# Mutating a nanobody against a putative amino acid ligase

The target is a putative amino acid ligase from Streptococcaceae, found clustered with an amidotransferase.

Target sequence: MSVAEFFGVAPEKIKAGFDKSRAVFGRQETFKIGDKSCTLVLIKNPVGASQALDMIKLAPYPFTLSVLLNANYADGIDTSWIWDANFEAVLDMDIPQAFAGGVRHSEIARRLRVTGYDENNITEAESLEDIMALIESQTTEHAYILATYTAMLQFREILASRHAVGKEMN

Starting nanobody, numbered sequentially rather than by an antibody scheme: QVQLQESGGGLVQAGGSLRLSCAASAAIFSTKVMGWYRQAPGKERAAAAAATPRGVTVAADSVKGRFTISRDNAKNTVYLQMNSLKPEDTAVYYCAARSPLSPGEEYWGQGTQVTVSS

Predicted complex (target, then binder):
């Protein structure tokens, strides 16, 4: 029984409300990496990132958290905005492993350490292929991936290529 | 055909060390995340450590500082150096090769028993 069915709301209305929330939280999409249920969320400013963190802390299951920070022109060169986002919310979440990715992975890793999240559970990888491999290597079944614009686009391109290859191989 | 070949398990006293090895074919090894997974009696299989093709590693909280995964690309072999072993490390250890880029394609070894006596 889905949460929507429990509250008596038709699945179509829940999906429509979810789609409208994209303007508030940035774009979200769900997909699989191996057997992992993954949700990719665009983050680009402190308000949107804080709202995404508030949404994902509602998840009723453990998940890995990946934060992918690029600083290409289209993302904005200045990444200091991550200090204005409420990453401290991760302390209220069940996150067995966190992955810091993208070109500015060290800045995200530092941001997570300052929250008080256990630094021994933070792994850095610049390459998005490595982030996907790390997610798949875990036995944790769910993943949330927060990504800046060009990291999100690169992630989606890799997924699209993998999906086509997987269909042929299956 | 044997795709992954594990070795190095055995019986060891608490506080001791073992080194597990897993040899793979070059085609499997070069493109896959190589990992060690363990299944203790009555428990579900859990990740112990993994290494990406580029050498990024992750380890479970319960083994950090004690277990080190490494890759030897020249030999297509991944190792798990297990130090300061505890009785709770007793499990069957499996080598696996997994790829997010080729969904549904993964390889598992036969497993090697590690027993840590108190």
């Amino acid at each position: 029984m889905s949460v929507a069915e429990f509250f008596g709301v038709a699945p179509e209305k829940i999906k429509a409300g979810f789609d409208k929330s994209r303007a508030v939280f940035g774009r979200q999409e769900t997909f699989k990496i191996g057997d992992k249920s993954c949700t990719l969320v665009l983050i680009k400013n402190p308000v949107g990132a804080s709202q995404a963190l508030d949404m994902i802390k509602l998840a009723p299951y453990p998940f890995t958290l990946s934060v992918l920070l690029n600083a290409n022109y289209a993302d904005g060169i200045d990444t200091s905005w991550i200090w204005d986002a409420n990453f401290e919310a991760v302390l209220d979440m069940d996150i067995p492993q966190a992955f810091a990715g993208g070109v500015r992975h060290s800045e995200i890793a530092r941001r997570l350490r300052v929250t008080g999240y256990d630094e021994n559970n933070i792994t850095e990888a610049e390459s998005l292929e490595d982030i996907m491999a790390l997610i798949e290597s875990q036995t944790t079944e769910h993943a949330y991936i927060l990504a800046t614009y060009t990291a999100m686009l690169q992630f989606r391109e890799i997924l699209a290529s993998r999906h086509a290859v997987g269909k042929e191989m299956n | 055909q044997v795709q992954l070949q594990e070795s190095g398990g055995g019986l060891v006293q608490a506080g001791g060390s073992l080194r597990l090895s897993c040899a793979a074919s070059a085609a499997i090894f070069s493109t896959k995340v190589m990992g060690w997974y363990r299944q203790a009696p009555g428990k579900e299989r859990a990740a112990a450590a993994a290494a990406t093709p580029r050498g990024v590693t992750v380890a479970a909280d319960s083994v950090k500082g004690r277990f080190t995964i490494s890759r030897d690309n020249a030999k297509n072999t991944v190792y798990l150096q297990m130090n300061s072993l505890k009785p709770e490390d007793t499990a069957v250890y499996y080598c696996a090769a997994r790829s997010p880029l080729s969904p549904g394609e993964e390889y598992w070894g036969q497993g090697t028993q590690v027993t840590v006596s108190s």

All structures here, and all effects on binding, are computed rather than measured.

1. We begin with P103M in the nanobody's CDR3, which ranks worse than the starting design. The proline has no stable contact with the target, and the methionine variant cannot be placed reliably, so contacts do not explain the loss. The starting design remains the running best.

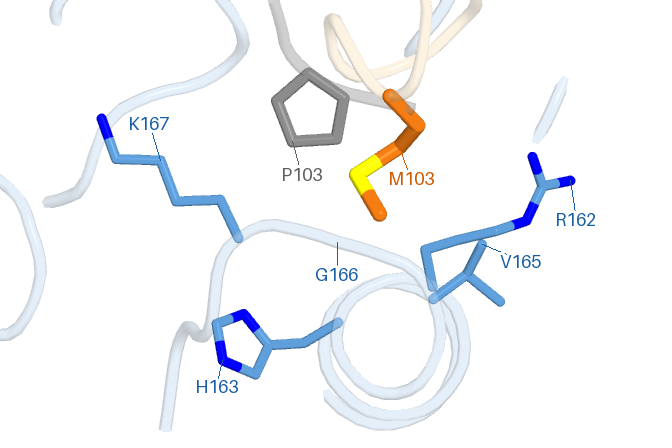
P103M near target R162, H163 and V165, with the old side chain gray, the new one orange and target residues blue. The close-ups each come from a single predicted structure, whose polar contacts are dashed; only those that persist from model to model count as bonds in the text.

2. Next comes V58I+S99I, predicted to bind far worse. In CDR2, V58 rests against L134 on a target helix, while S99 in CDR3 only grazes target E136. The variant has no dependable docking arrangement, and we cannot divide the blame between the mutations.

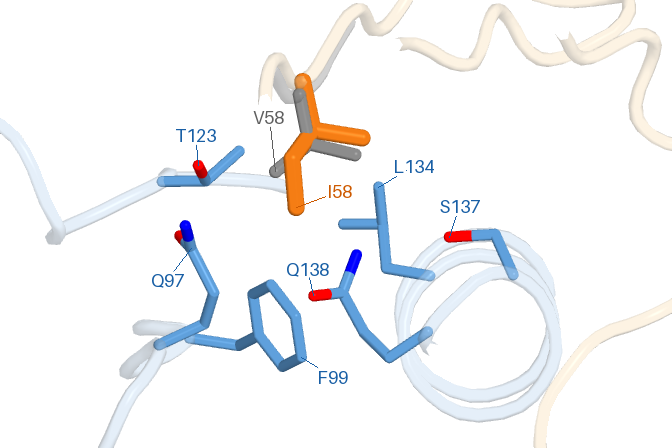
V58I, overlaid on the earlier pose, with target Q97, T123, L134 and Q138.

3. V56Y, in CDR2, is predicted to be very damaging. The valine lies against target A125 and L134, where a strand runs beside the helix. With tyrosine, the nanobody's position becomes uncertain. A large aromatic ring may simply need more room than this spot offers.

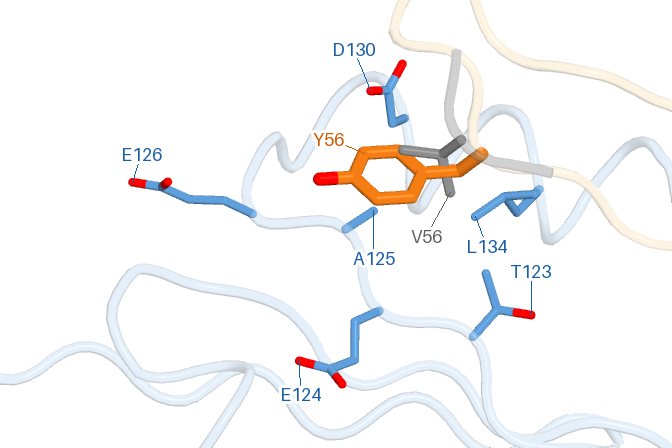
V56Y with target A125, D130 and L134.

4. A50W, also in CDR2, ranks far worse. The alanine just brushes target S137, and the tryptophan variant yields no trustworthy complex. Light contact need not mean there is a cavity to fill, and the bulk of tryptophan may hold the surfaces apart.

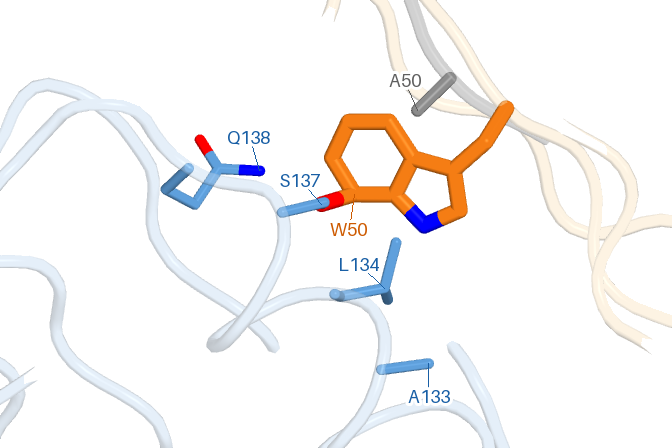
A50W beside target A133, L134, S137 and Q138.

5. V56L is predicted to weaken binding sharply. Valine's contacts with target A125 and L134 give way to an unresolved interface. Leucine is hydrophobic too, but it is longer and branches farther from the backbone, which suggests that shape matters here.

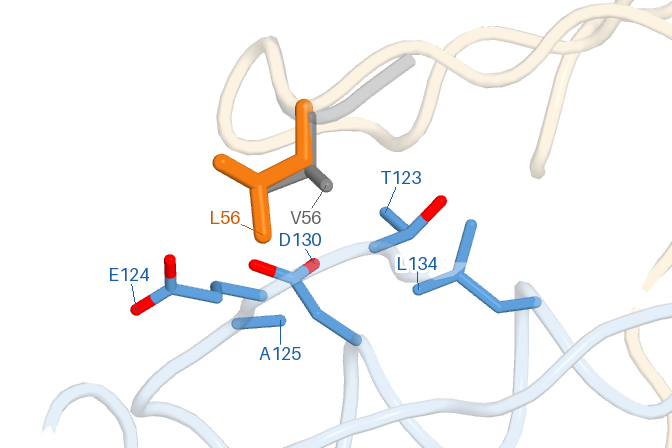
V56L, superimposed on the earlier pose, with target A125, D130 and L134.

6. With P100I in CDR3, the design ranks far worse. The proline nestles against M132, A133 and E136 of the target helix, whereas the isoleucine variant has no reliable placement. Proline both offers a compact nonpolar surface and restrains the backbone, and losing either could be costly.

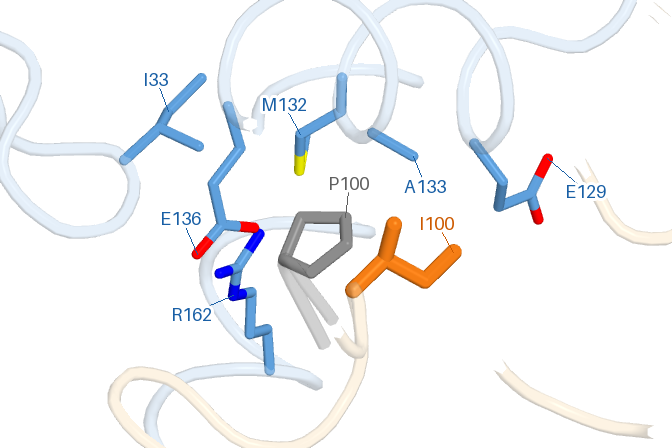
P100I with target M132, A133 and E136.

7. V58L is predicted to bind far worse. The valine touches target L134, and we cannot say with confidence where leucine would sit. Extra hydrocarbon may be a poor match for a site that also has polar target residues nearby.

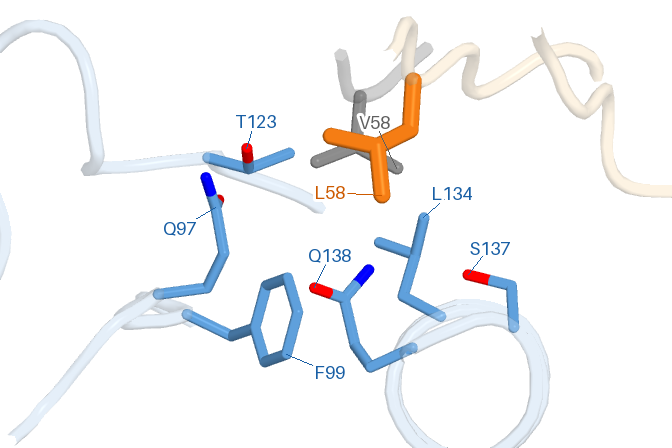
V58L among target Q97, F99, T123, L134 and Q138.

8. R54N, in CDR2, is predicted to be strongly damaging. The arginine hydrogen-bonds to target S127 and leans on D130. Asparagine may be unable to reproduce that geometry, though its complex is too uncertain to show this.

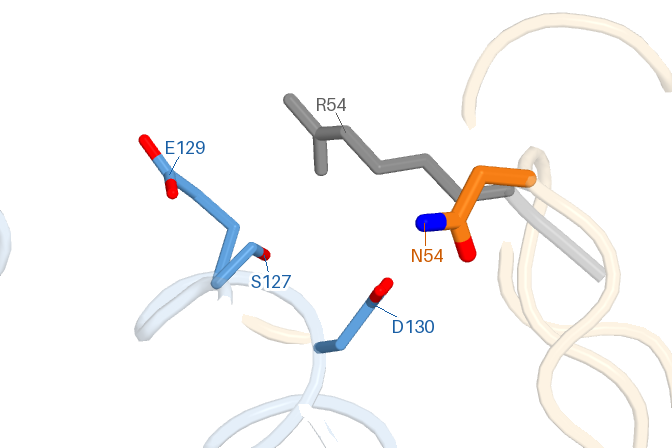
R54N, overlaid on the earlier pose, with target S127, E129 and D130.

9. V58N ranks far better. Where valine offered nonpolar contact with target L134, asparagine hydrogen-bonds to target Q97 and T123, both in strands, and to Q138 in a loop. Elsewhere, the nanobody's framework A47 gains contact with target Q138, while its V56 loses contact with target L134. An amide can both donate and accept hydrogen bonds, so it probably satisfies polar neighbors that valine, leucine and isoleucine cannot. We carry V58N forward in the new running best.

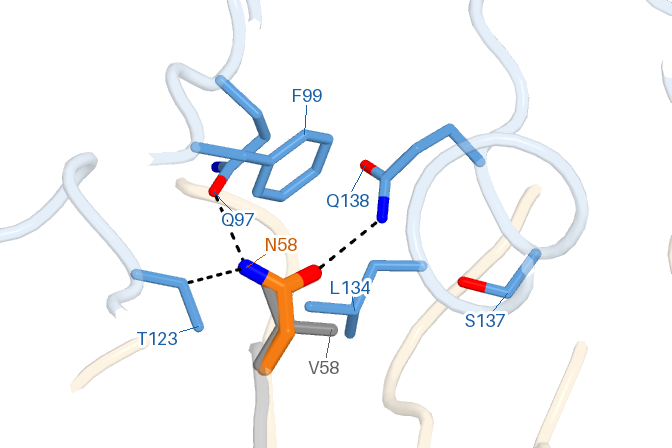
V58N among target Q97, T123, L134 and Q138.

10. R54S is predicted to strengthen binding. In the running best, the arginine lies against target S127 and D130 and forms a salt bridge with the latter. Serine replaces these with a hydrogen bond to D130. Its short hydroxyl side chain may engage the carboxylate without the cost of immobilizing a long, flexible one. Polarity alone seems insufficient, given asparagine in step 8, although that was tested before V58N. The running best now carries R54S+V58N.

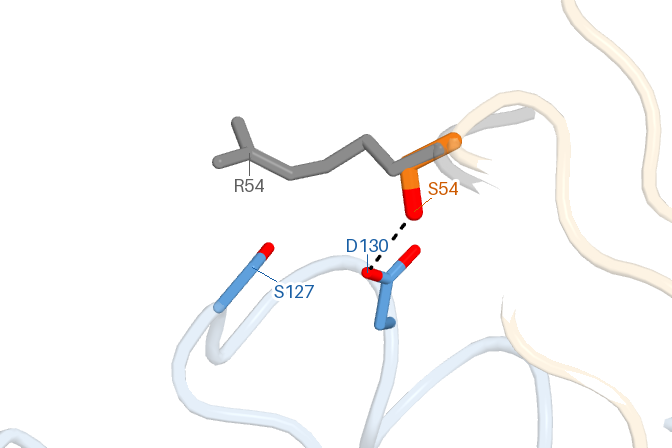
R54S with target S127 and D130.

11. V56I is predicted to be tolerated, ranking about level with the running best. In this background valine touches target A125, D130 and L134, and isoleucine does the same. Both branch at the beta carbon, unlike leucine and tyrosine, so that shape may be what fits. With no clear gain, we keep valine.

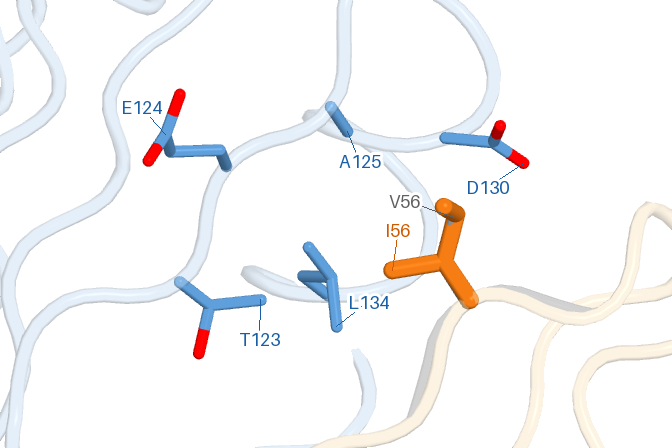
V56I with target A125, D130 and L134.

12. V56I+P100I ranks far worse. Beforehand, V56 meets target A125, D130 and L134, and P100 meets target M132, A133 and E136. Afterward, no convincing complex emerges. Since V56I alone is neutral and P100I alone fares badly in step 6, loss of the proline is the likely cause.

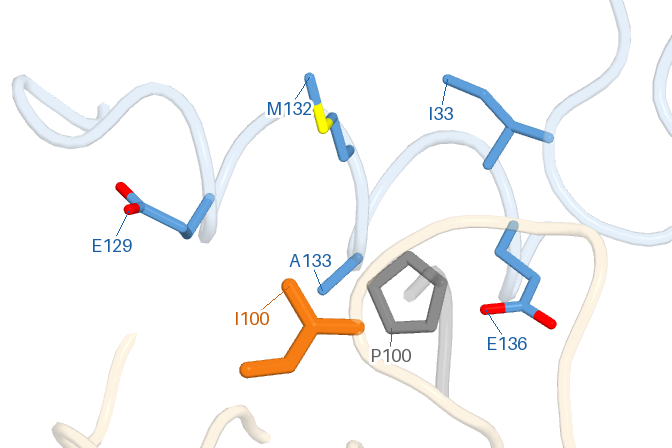
P100I in the V56I+P100I variant, superimposed on the earlier pose, with target M132, A133 and E136.

13. R98F, in CDR3, is predicted to weaken binding greatly. Although close to the like charge of target K36, the arginine forms a salt bridge with target D35, rests on E136 and hydrogen-bonds to that residue's backbone. The phenylalanine variant cannot be positioned with confidence. A rigid, uncharged ring plausibly suits this largely acidic patch poorly.

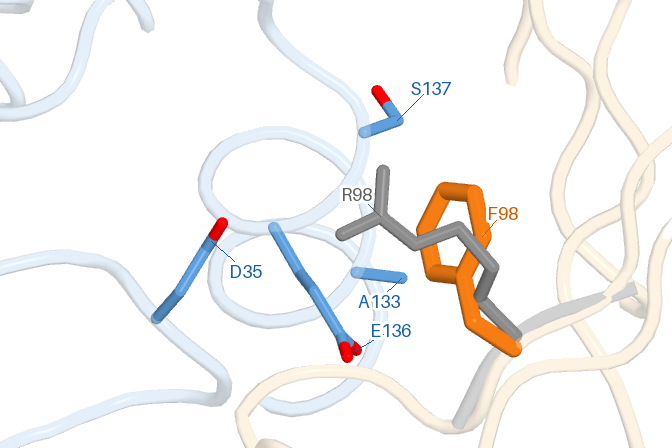
R98F, overlaid on the earlier pose, with target D35, E136 and S137.

14. The pair V56T+P100I is predicted to bind far worse. The original residues both lie against the target helix, and the new interface is undetermined. Threonine keeps valine's branching but adds a hydroxyl. P100I could account for the whole loss, so we learn little about threonine itself.

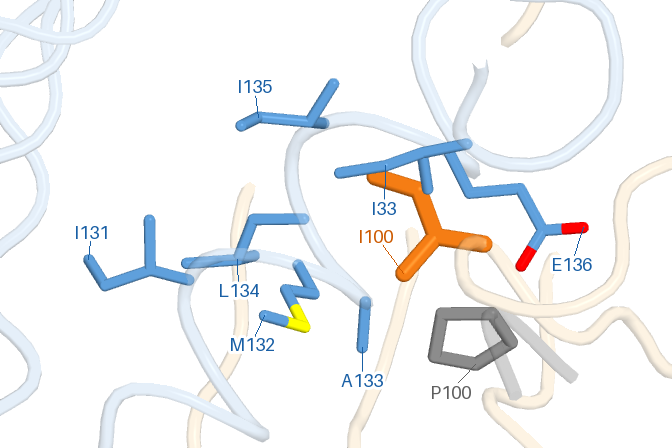
P100I in the V56T+P100I variant, placed on the earlier pose, with target M132, A133 and E136.

15. S54N+S99T is predicted to be very damaging. S54 hydrogen-bonds to target D130, S99 skims target E136, and the variant gives no dependable picture of what replaces them. Asparagine at 54 echoes step 8, but a branched residue at 99 echoes step 2, so either mutation could be responsible.

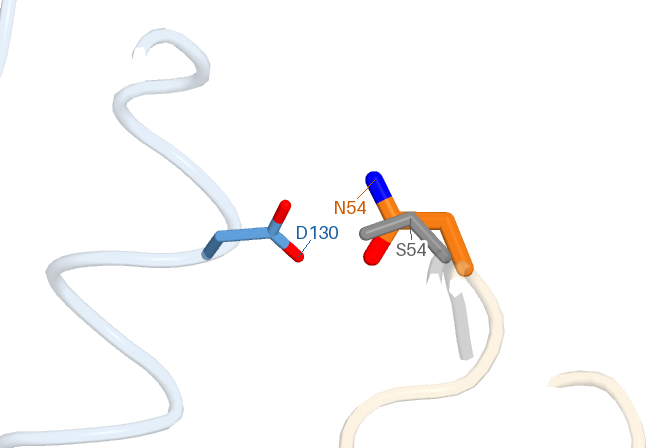
S54N, superimposed on the earlier pose, with target D130.

16. V56I+N58G ranks far worse. In the running best, V56 touches target A125, D130 and L134, while N58 rests on target L134 and hydrogen-bonds to Q97, T123 and Q138. The variant's placement is unclear, but glycine has no side chain to make those bonds and may also loosen the backbone. Because V56I alone is tolerated, suspicion falls on N58G.

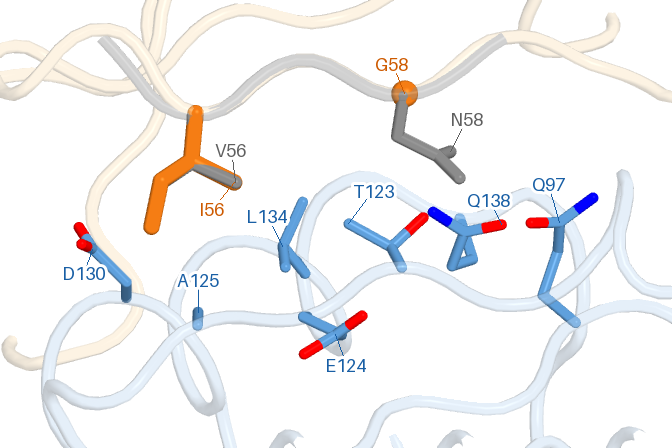
V56I+N58G, overlaid on the earlier pose, with target Q97, T123, A125, L134 and Q138.

17. R98K+L101F, both in CDR3, is predicted to be advantageous. Lysine stays against target E136 and near K36, but loses arginine's salt bridge to D35 and its hydrogen bond to the E136 backbone. Leucine at 101 touches only target R162, whereas phenylalanine also reaches M132 and I158, spanning target helices. Elsewhere, nanobody V33 gains contact with target S137, nanobody T52 with target A133, and the backbone of nanobody G104 hydrogen-bonds to target D35. The ring's broader nonpolar contact is a plausible source of the gain, but neither mutation is tested alone. Both join the running best.

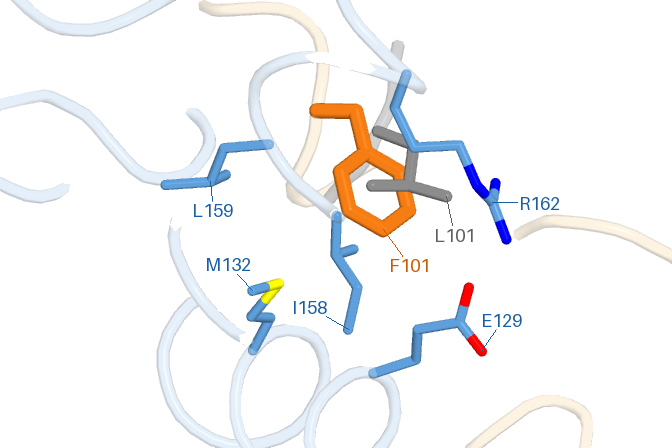
L101F with target M132, I158, L159 and R162.

The best design overall is R54S+V58N+R98K+L101F. It ranks far better than the start, and its interface is predicted with confidence.

Final sequence: QVQLQESGGGLVQAGGSLRLSCAASAAIFSTKVMGWYRQAPGKERAAAAAATPSGVTNAADSVKGRFTISRDNAKNTVYLQMNSLKPEDTAVYYCAAKSPFSPGEEYWGQGTQVTVSS

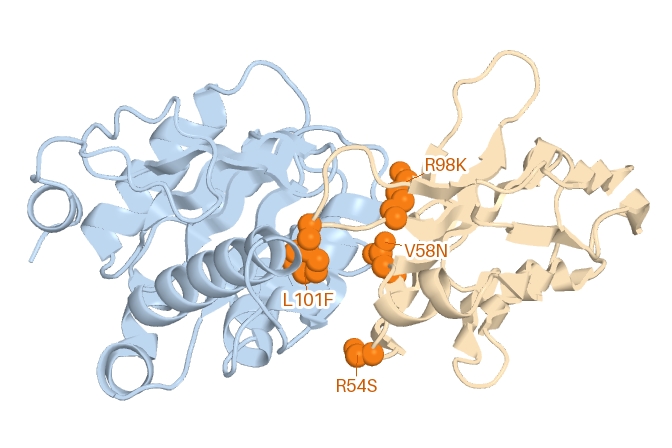
The final complex, with the target pale blue, the nanobody pale orange and the side chains that differ from the start as orange spheres.

So what does this target want from a binder? The predictions favor a close fit along the target helix from E129 to S137, with polar contacts around it. Nanobody V33, Y37, T52 and P100 line that helix, while framework A47 and K64 reach neighboring loops. Of these, only P100 is tested, and proline is preferred to isoleucine.

In CDR2, the clearest preference is for asparagine at 58, hydrogen-bonding to target Q97, T123 and Q138. Position 54 favors a small hydroxyl facing target D130, and position 56 a beta-branched hydrophobic residue, valine or isoleucine. In CDR3, the predictions favor a positive side chain at 98, with lysine doing well alongside an aromatic ring at 101 that reaches target M132, I158 and R162.

They argue against tryptophan at 50, asparagine at 54, leucine or tyrosine at 56, leucine and probably glycine at 58, phenylalanine at 98 and methionine at 103. Branched residues at 99 are also suspect, though they appear only in pairs. Along the central helix, added bulk is at best neutral in these predictions, so keep the side chains there compact and give the polar target residues suitable partners.